Mutating a minibinder against a bacterial TonB-dependent receptor plug domain-containing protein

The target was a bacterial TonB-dependent receptor plug domain-containing protein.

Target sequence: MITAEEIQSIQAATAFDAVQRLRPEFLRRGRVNVRDDTQALPVVYVDDVRYGGVDELKGIRASQVISIRYLNGADATTRYGTGHTGGALLVTTSASSTQGVESGPIRD

Starting binder sequence: DRELRRLVRELARVMRPGGSARTIRSLARAIFRAKRGDSEEKRFVLRLLRRALDRFLAEMPDGSSGDKRRVKRRLRRLYRRIERELLQ

Here is the predicted structure of the unmutated complex.
Amino acid sequence: MITAEEIQSIQAATAFDAVQRLRPEFLRRGRVNVRDDTQALPVVYVDDVRYGGVDELKGIRASQVISIRYLNGADATTRYGTGHTGGALLVTTSASSTQGVESGPIRD
Amino acid sequence: DRELRRLVRELARVMRPGGSARTIRSLARAIFRAKRGDSEEKRFVLRLLRRALDRFLAEMPDGSSGDKRRVKRRLRRLYRRIERELLQ
């Protein structure tokens, strides 16, 4: 898991920069079939929204990131279903965090 | 604030068939938090919403020729109104 503290310590600009510099193994292809190389890379989720492939991390400002967690292919498949043989990268941002200023449910 | 809550409730209602409750709740939290955020946080949340709507529509079964188009138009209107509420 990559933490906000680690990201700040390297002054990363984007989530991609943070992963590449702190955990480059997350961007590496896992074990692959000959025909399925692109499926060996993780699928990116941002605040539980399927965001896309690893290149989409370049559009996420590092200062918004609370954590980046890797799920291996088995755990990602259990959580999200098929198509996750390369695992998943779970990006949690301050935008939808339950920590901080969001201290209670919003009521009508 | 009242208008944004109404728009988010309608968004959740439209997405509930076939949508993930966890994803819808995450979007709602992000939208309400972005109301107090800077312009970059607002734009990020609008991108997140756009990605979620595009995926929902792509996964929606193609029924009669009118159903998916009607939902797409309704979601596009909701997106623009939420965008207006966040950027004002």

Every structure and outcome here reflects a model's prediction of the interface, and none was measured.

Candidate 1 introduced R33L/V45I into the starting binder, the first baseline, and predicted binding was much weaker. Binder Arg33 had hydrogen-bonded to the backbone of target Ser94 and Ser97, while binder Val45 only grazed target Ala95. The mutant could not be placed reliably. A leucine side chain cannot make those bonds, which may explain the loss, though V45I was not tested separately.

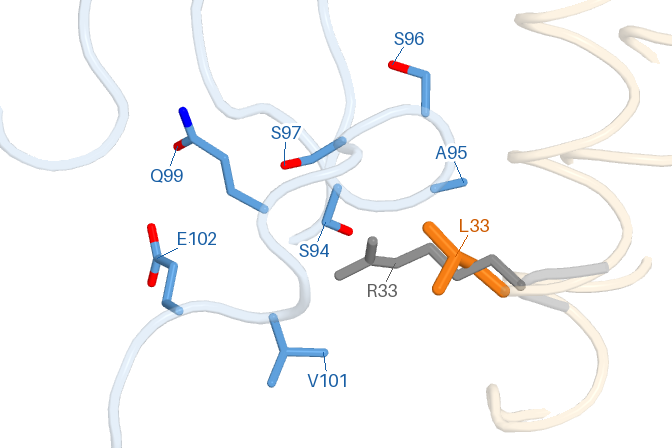
R33L near target Ser94, Ala95 and Ser97, with the old side chain gray, the new one orange and target residues blue. Throughout, dashed lines are the polar contacts of just the one model drawn; the text goes by what most predictions agree on, which may be fewer bonds.

Candidate 2, R9Q/F44W/R47Q/A52M, was predicted to be severely damaging. In the baseline, binder Phe44 rested on target Ala95, binder Ala52 on target Val49, and binder Arg47 bonded to the backbone of target Gly59. Binder Arg9 had no lasting partner. No dependable complex emerged, so crowding by the larger tryptophan and methionine remained only a possible cause.

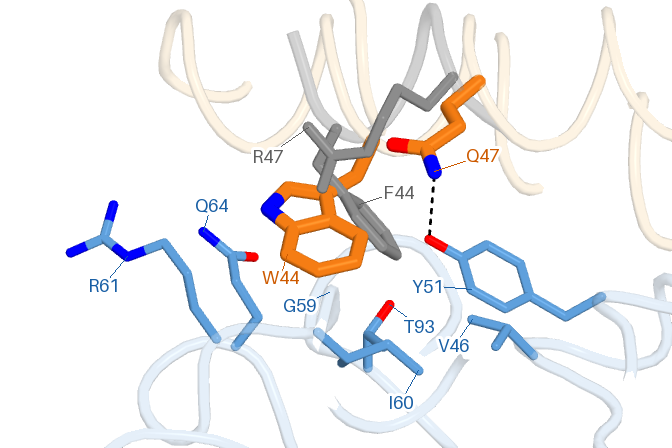
F44W and R47Q near target Val46, Tyr51, Gly59 and Gln64.

Candidate 3 carried S26A/A30L/D54R/R74E and was predicted to boost binding, so it became the baseline. On the binder's second helix, Leu30 kept alanine's contacts with target Ala95 and Ser96 and also reached target Asp47, while binder Ala26 settled against target Asp48. Binder positions 54 and 74 made no consistent contact. The binder shifted, bringing its Arg22 to target Tyr80 and the backbone of target Arg79. Fuller packing along this helix plausibly helped, but no mutation was isolated.

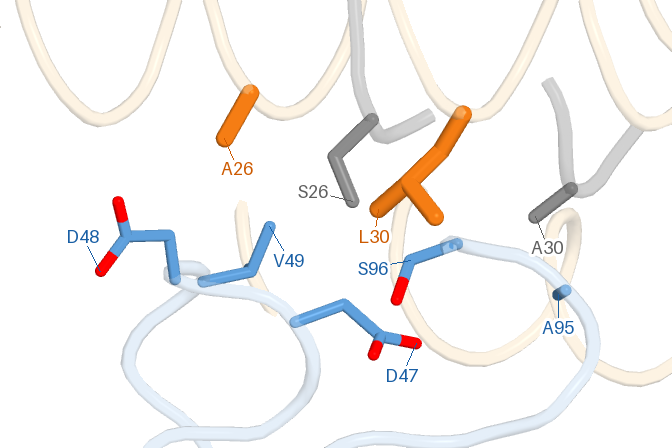
A30L and S26A beside target Asp47, Asp48, Ala95 and Ser96.

With R29K/L30I/A52F/R55L in candidate 4, predicted affinity decreased sharply. Binder Leu30 had spanned target Asp47, Ala95 and Ser96, and binder Arg55 had lain against target Arg50; binder Arg29 and Ala52 made only glancing contacts. The new arrangement was uncertain. Isoleucine, branched near the backbone, may have fitted leucine's space poorly, or phenylalanine may have been too large beside target Val49.

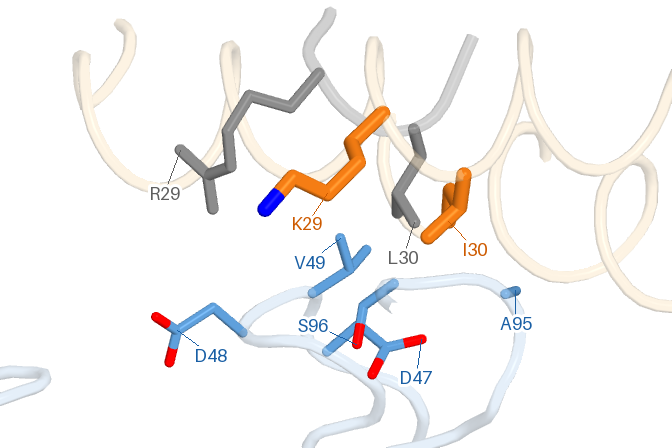
L30I and R29K near target Asp47, Asp48, Ala95 and Ser96.

Candidate 5, L27H/L48E, was predicted to diminish binding greatly. Binder Leu27 had covered target Val49, and binder Leu48 had covered target Val46 and Tyr51. The mutant found no convincing position. Burying polar or charged groups against a hydrophobic patch costs them their contact with water, a likely penalty for either mutation.

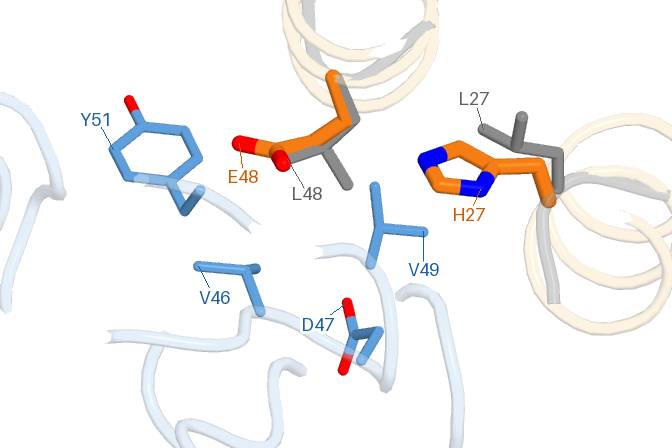
L48E and L27H, overlaid on the baseline pose, with target Val46, Val49 and Tyr51.

Candidate 6 made R51H/R55N on the third helix, and predicted binding was weaker. Binder His51 still touched and hydrogen-bonded to target Tyr51, but lacked arginine's bond to that residue's backbone and its salt bridge to target Glu56. Binder Asn55 removed a positive charge from beside target Arg50 and bonded to its backbone. That exchange looked favorable, making the loss of binder Arg51 the likelier cause.

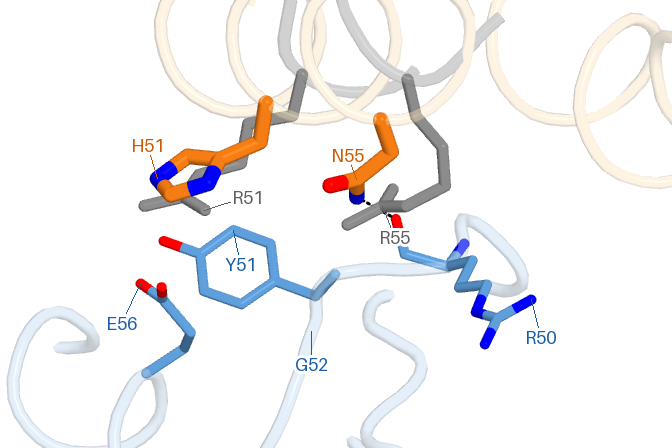
R51H and R55N with target Arg50, Tyr51 and Glu56.

For candidate 7, S39R/F44N, predicted affinity decreased steeply. Binder Phe44 had been nestled among target Val46, Gln64 and Thr93, whereas binder Ser39 had no regular contact. The mutant complex was too uncertain to interpret, but a small, polar asparagine probably could not replace the ring's packing.

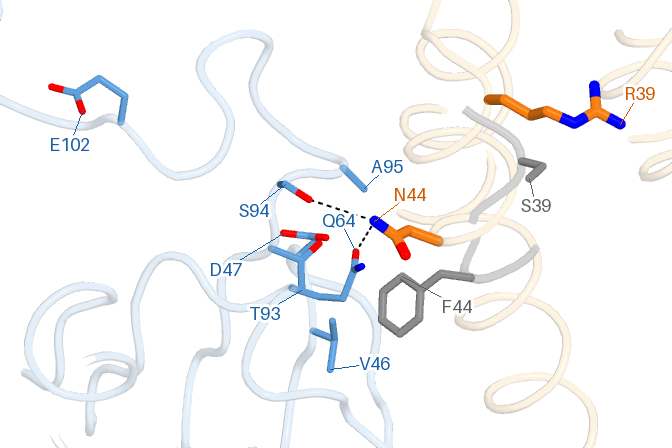
F44N and S39R with target Val46, Gln64, Thr93 and Ala95.

Candidate 8, G37Q/R81E, was predicted to be advantageous and became the baseline. Binder Gly37, in a loop, had brushed target Gln99, but neither Gln37 nor Glu81 on the binder's fourth helix held a target contact. Elsewhere, binder Arg33 gained a bond to the backbone of target Ala95, binder Phe44 met that same alanine, and binder Arg22 lost its bond to target Arg79. The contacts did not clearly explain the gain.

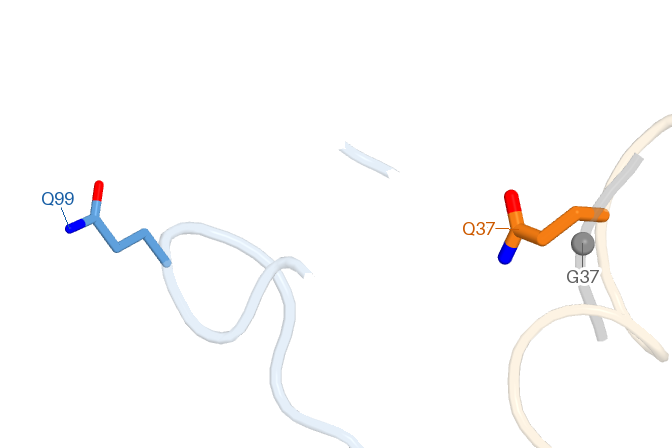
G37Q with target Gln99.

Candidate 9 combined R22V/V45M/R51L/A52W, and predicted binding was far weaker. Binder Arg22 and Arg51 had formed salt bridges with target Asp48 and Glu56, respectively, which valine and leucine could not supply. Binder Val45 and Ala52 had only skimmed the target, and their replacements added bulk. Without a trustworthy structure, lost charge pairing and crowding both remained possible.

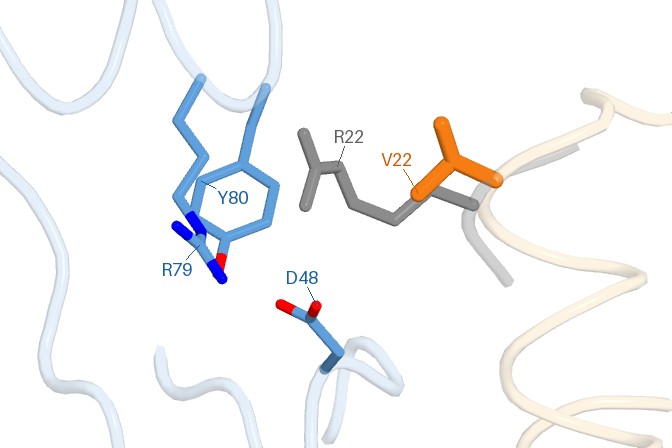
R22V, superimposed on the baseline pose, with target Asp48, Arg79 and Tyr80.

Candidate 10 carried R47D alone; predicted affinity increased, and the mutation joined the baseline. Binder Arg47 no longer had a stable partner, and Asp47 in its place only grazed target Tyr51. Binder Arg22 regained its bond to the backbone of target Arg79. The local contacts explained little, so the benefit may have been indirect, perhaps through less repulsion within an arginine-rich helix.

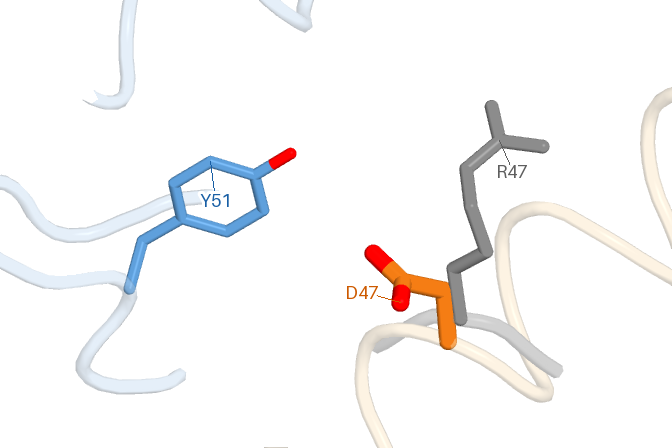
R47D beside target Tyr51.

Candidate 11, A21E/R55N, was predicted to boost binding and was adopted as the baseline. Binder Arg55 had pressed a like charge against target Arg50, whereas binder Asn55 kept the packing and hydrogen-bonded to both its backbone and side chain. Binder position 21 remained without a partner. Binder Thr23 gained a bond to the backbone of target Asp48 and binder Leu48 reached target Val49, although binder Arg22 lost its salt bridge and backbone bond. Trading repulsion for hydrogen bonds was a plausible explanation, but A21E could also have contributed.

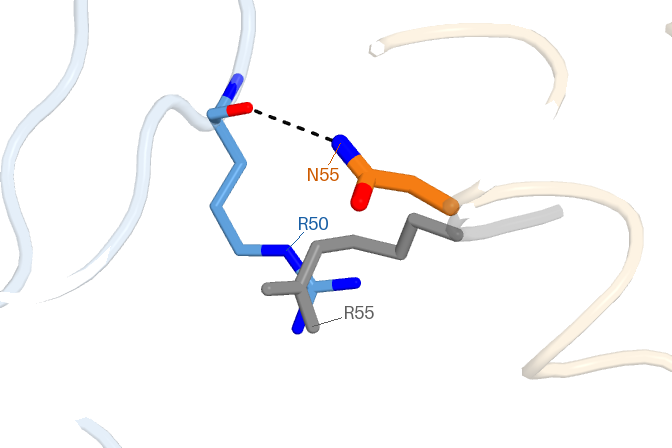
R55N beside target Arg50.

Candidate 12, L30H/R33N/D47Y/L48W, was predicted to be highly damaging. It replaced two packed binder leucines, shortened the side chain that had reached the backbone of target Ser94 and Ser97, and removed the binder's Asp47. No reliable placement was found. Tryptophan may have overfilled the patch formed by target Val46, Val49 and Tyr51, though any of the mutations could have mattered.

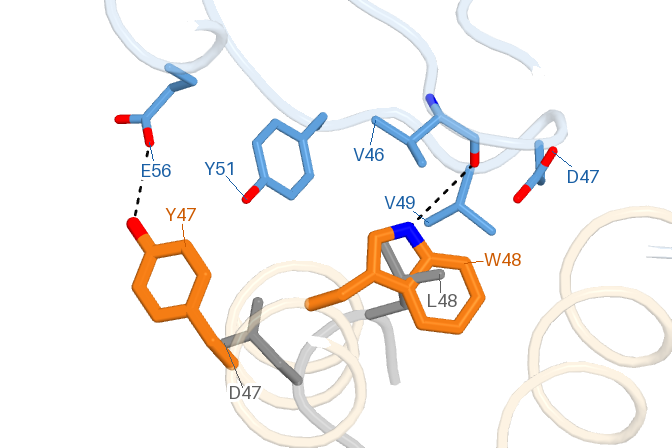
L48W and D47Y near target Val46, Val49 and Tyr51.

With R51H/D67A in candidate 13, predicted binding was much weaker. Binder His51 touched target Tyr51 and hydrogen-bonded to target Glu56, but arginine's salt bridge and backbone bond were gone. The binder moved, bringing Leu4, Arg5 and Leu11 of its first helix onto the target as its Arg22 left target Asp48 and Arg79. Binder position 67 had no persistent contact in either form, leaving its role unexplained.

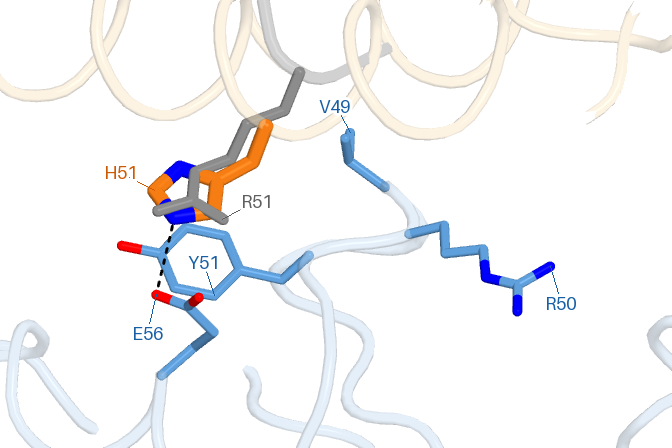
R51H with target Val49, Arg50, Tyr51 and Glu56.

Candidate 14, the single mutation R22D, was predicted to diminish binding. Binder Arg22 had lain across target Asp48, Arg79 and Tyr80, and aspartate held none of those contacts. The long side chain's packing apparently outweighed repulsion from target Arg79; a negative charge near target Asp48 may also have been unfavorable.

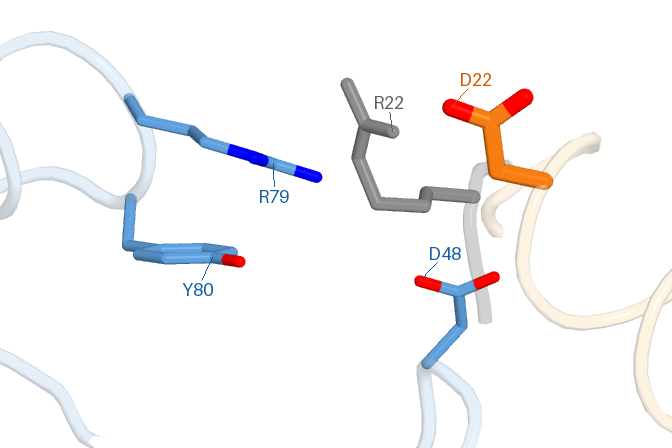
R22D with target Asp48, Arg79 and Tyr80.

For candidate 15, S20N/R51H, predicted affinity decreased. Binder Asn20, at a previously unengaged loop position, lightly touched target Tyr45 and Tyr80. Binder His51 again offered target Glu56 a hydrogen bond in place of a salt bridge and missed the backbone of target Tyr51. Nearby, binder Leu48 left target Val49, and binder Asn55 lost its bond to the side chain of target Arg50. Every candidate containing R51H had fallen behind its baseline, suggesting that arginine's reach and charge mattered, although the mutation never appeared alone.

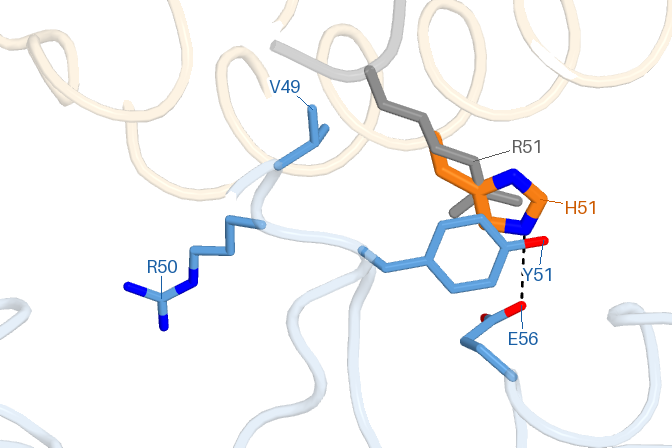
R51H near target Tyr51 and Glu56, alongside target Val49 and Arg50.

Candidate 16, E41W/L48I/R51W/N55K, was predicted to diminish binding substantially. It removed the bond from binder Glu41 to the backbone of target Ala95, reshaped binder Leu48 over the hydrophobic patch, and gave up the salt bridge to target Glu56. Lysine also restored a positive charge at the position facing target Arg50. The complex could not be modelled with confidence, and these possible costs could not be separated.

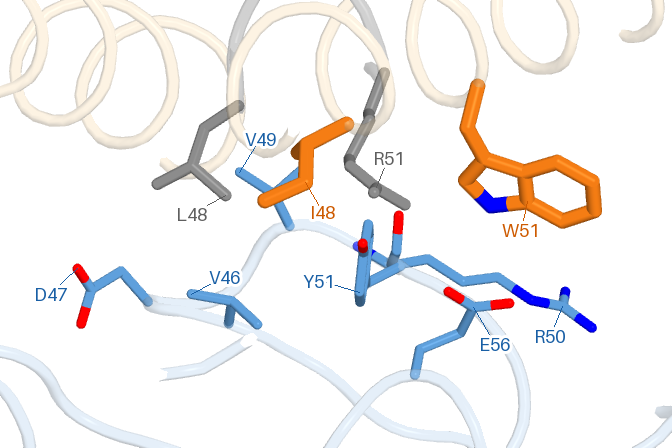
L48I and R51W near target Val46, Val49, Tyr51 and Glu56.

Candidate 11 was the best design overall, carrying A21E/S26A/A30L/G37Q/R47D/D54R/R55N/R74E/R81E. Its predicted binding was much stronger than that of the starting binder, and its interface was modelled with confidence.

Final binder sequence: DRELRRLVRELARVMRPGGSERTIRALARLIFRAKRQDSEEKRFVLDLLRRALRNFLAEMPDGSSGDKRRVKRELRRLYREIERELLQ

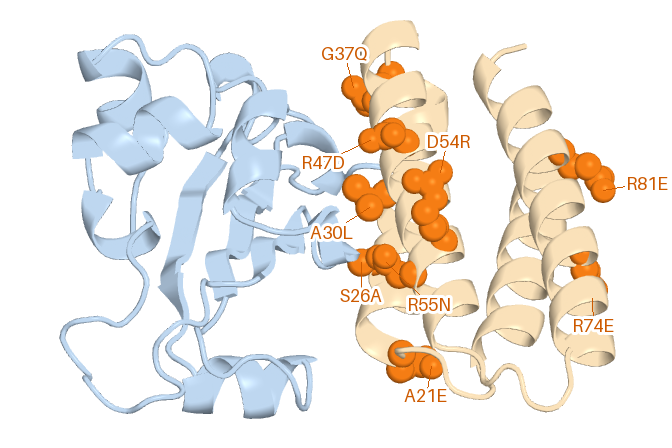
The final complex, with the target pale blue, the binder pale orange and side chains that differ from the start as orange spheres.

The predictions favored a binder with a hydrophobic center: Leu48 on target Val46, Val49 and Tyr51, aromatic Phe44 against target Gln64, Thr93 and Ala95, and Leu30 across target Asp47, Ala95 and Ser96. Around it they favored long binder arginines, with Arg22 on target Asp48, Arg79 and Tyr80, Arg33 reaching the backbone of target Ser94 and Ser97, and Arg51 linking target Tyr51 and Glu56. A neutral hydrogen-bonding side chain, binder Asn55, suited target Arg50, while binder Glu59 and Glu40 paired with target Arg50 and Arg61, respectively. Only the preferences for binder Arg22 over aspartate and binder Asp47 over arginine came from single mutations; the rest were inferred from combinations and contacts. On that evidence, the predictions disfavored polar or oversized residues in the hydrophobic center, replacement of those three arginines, added bulk at binder position 52, and a positive charge facing target Arg50.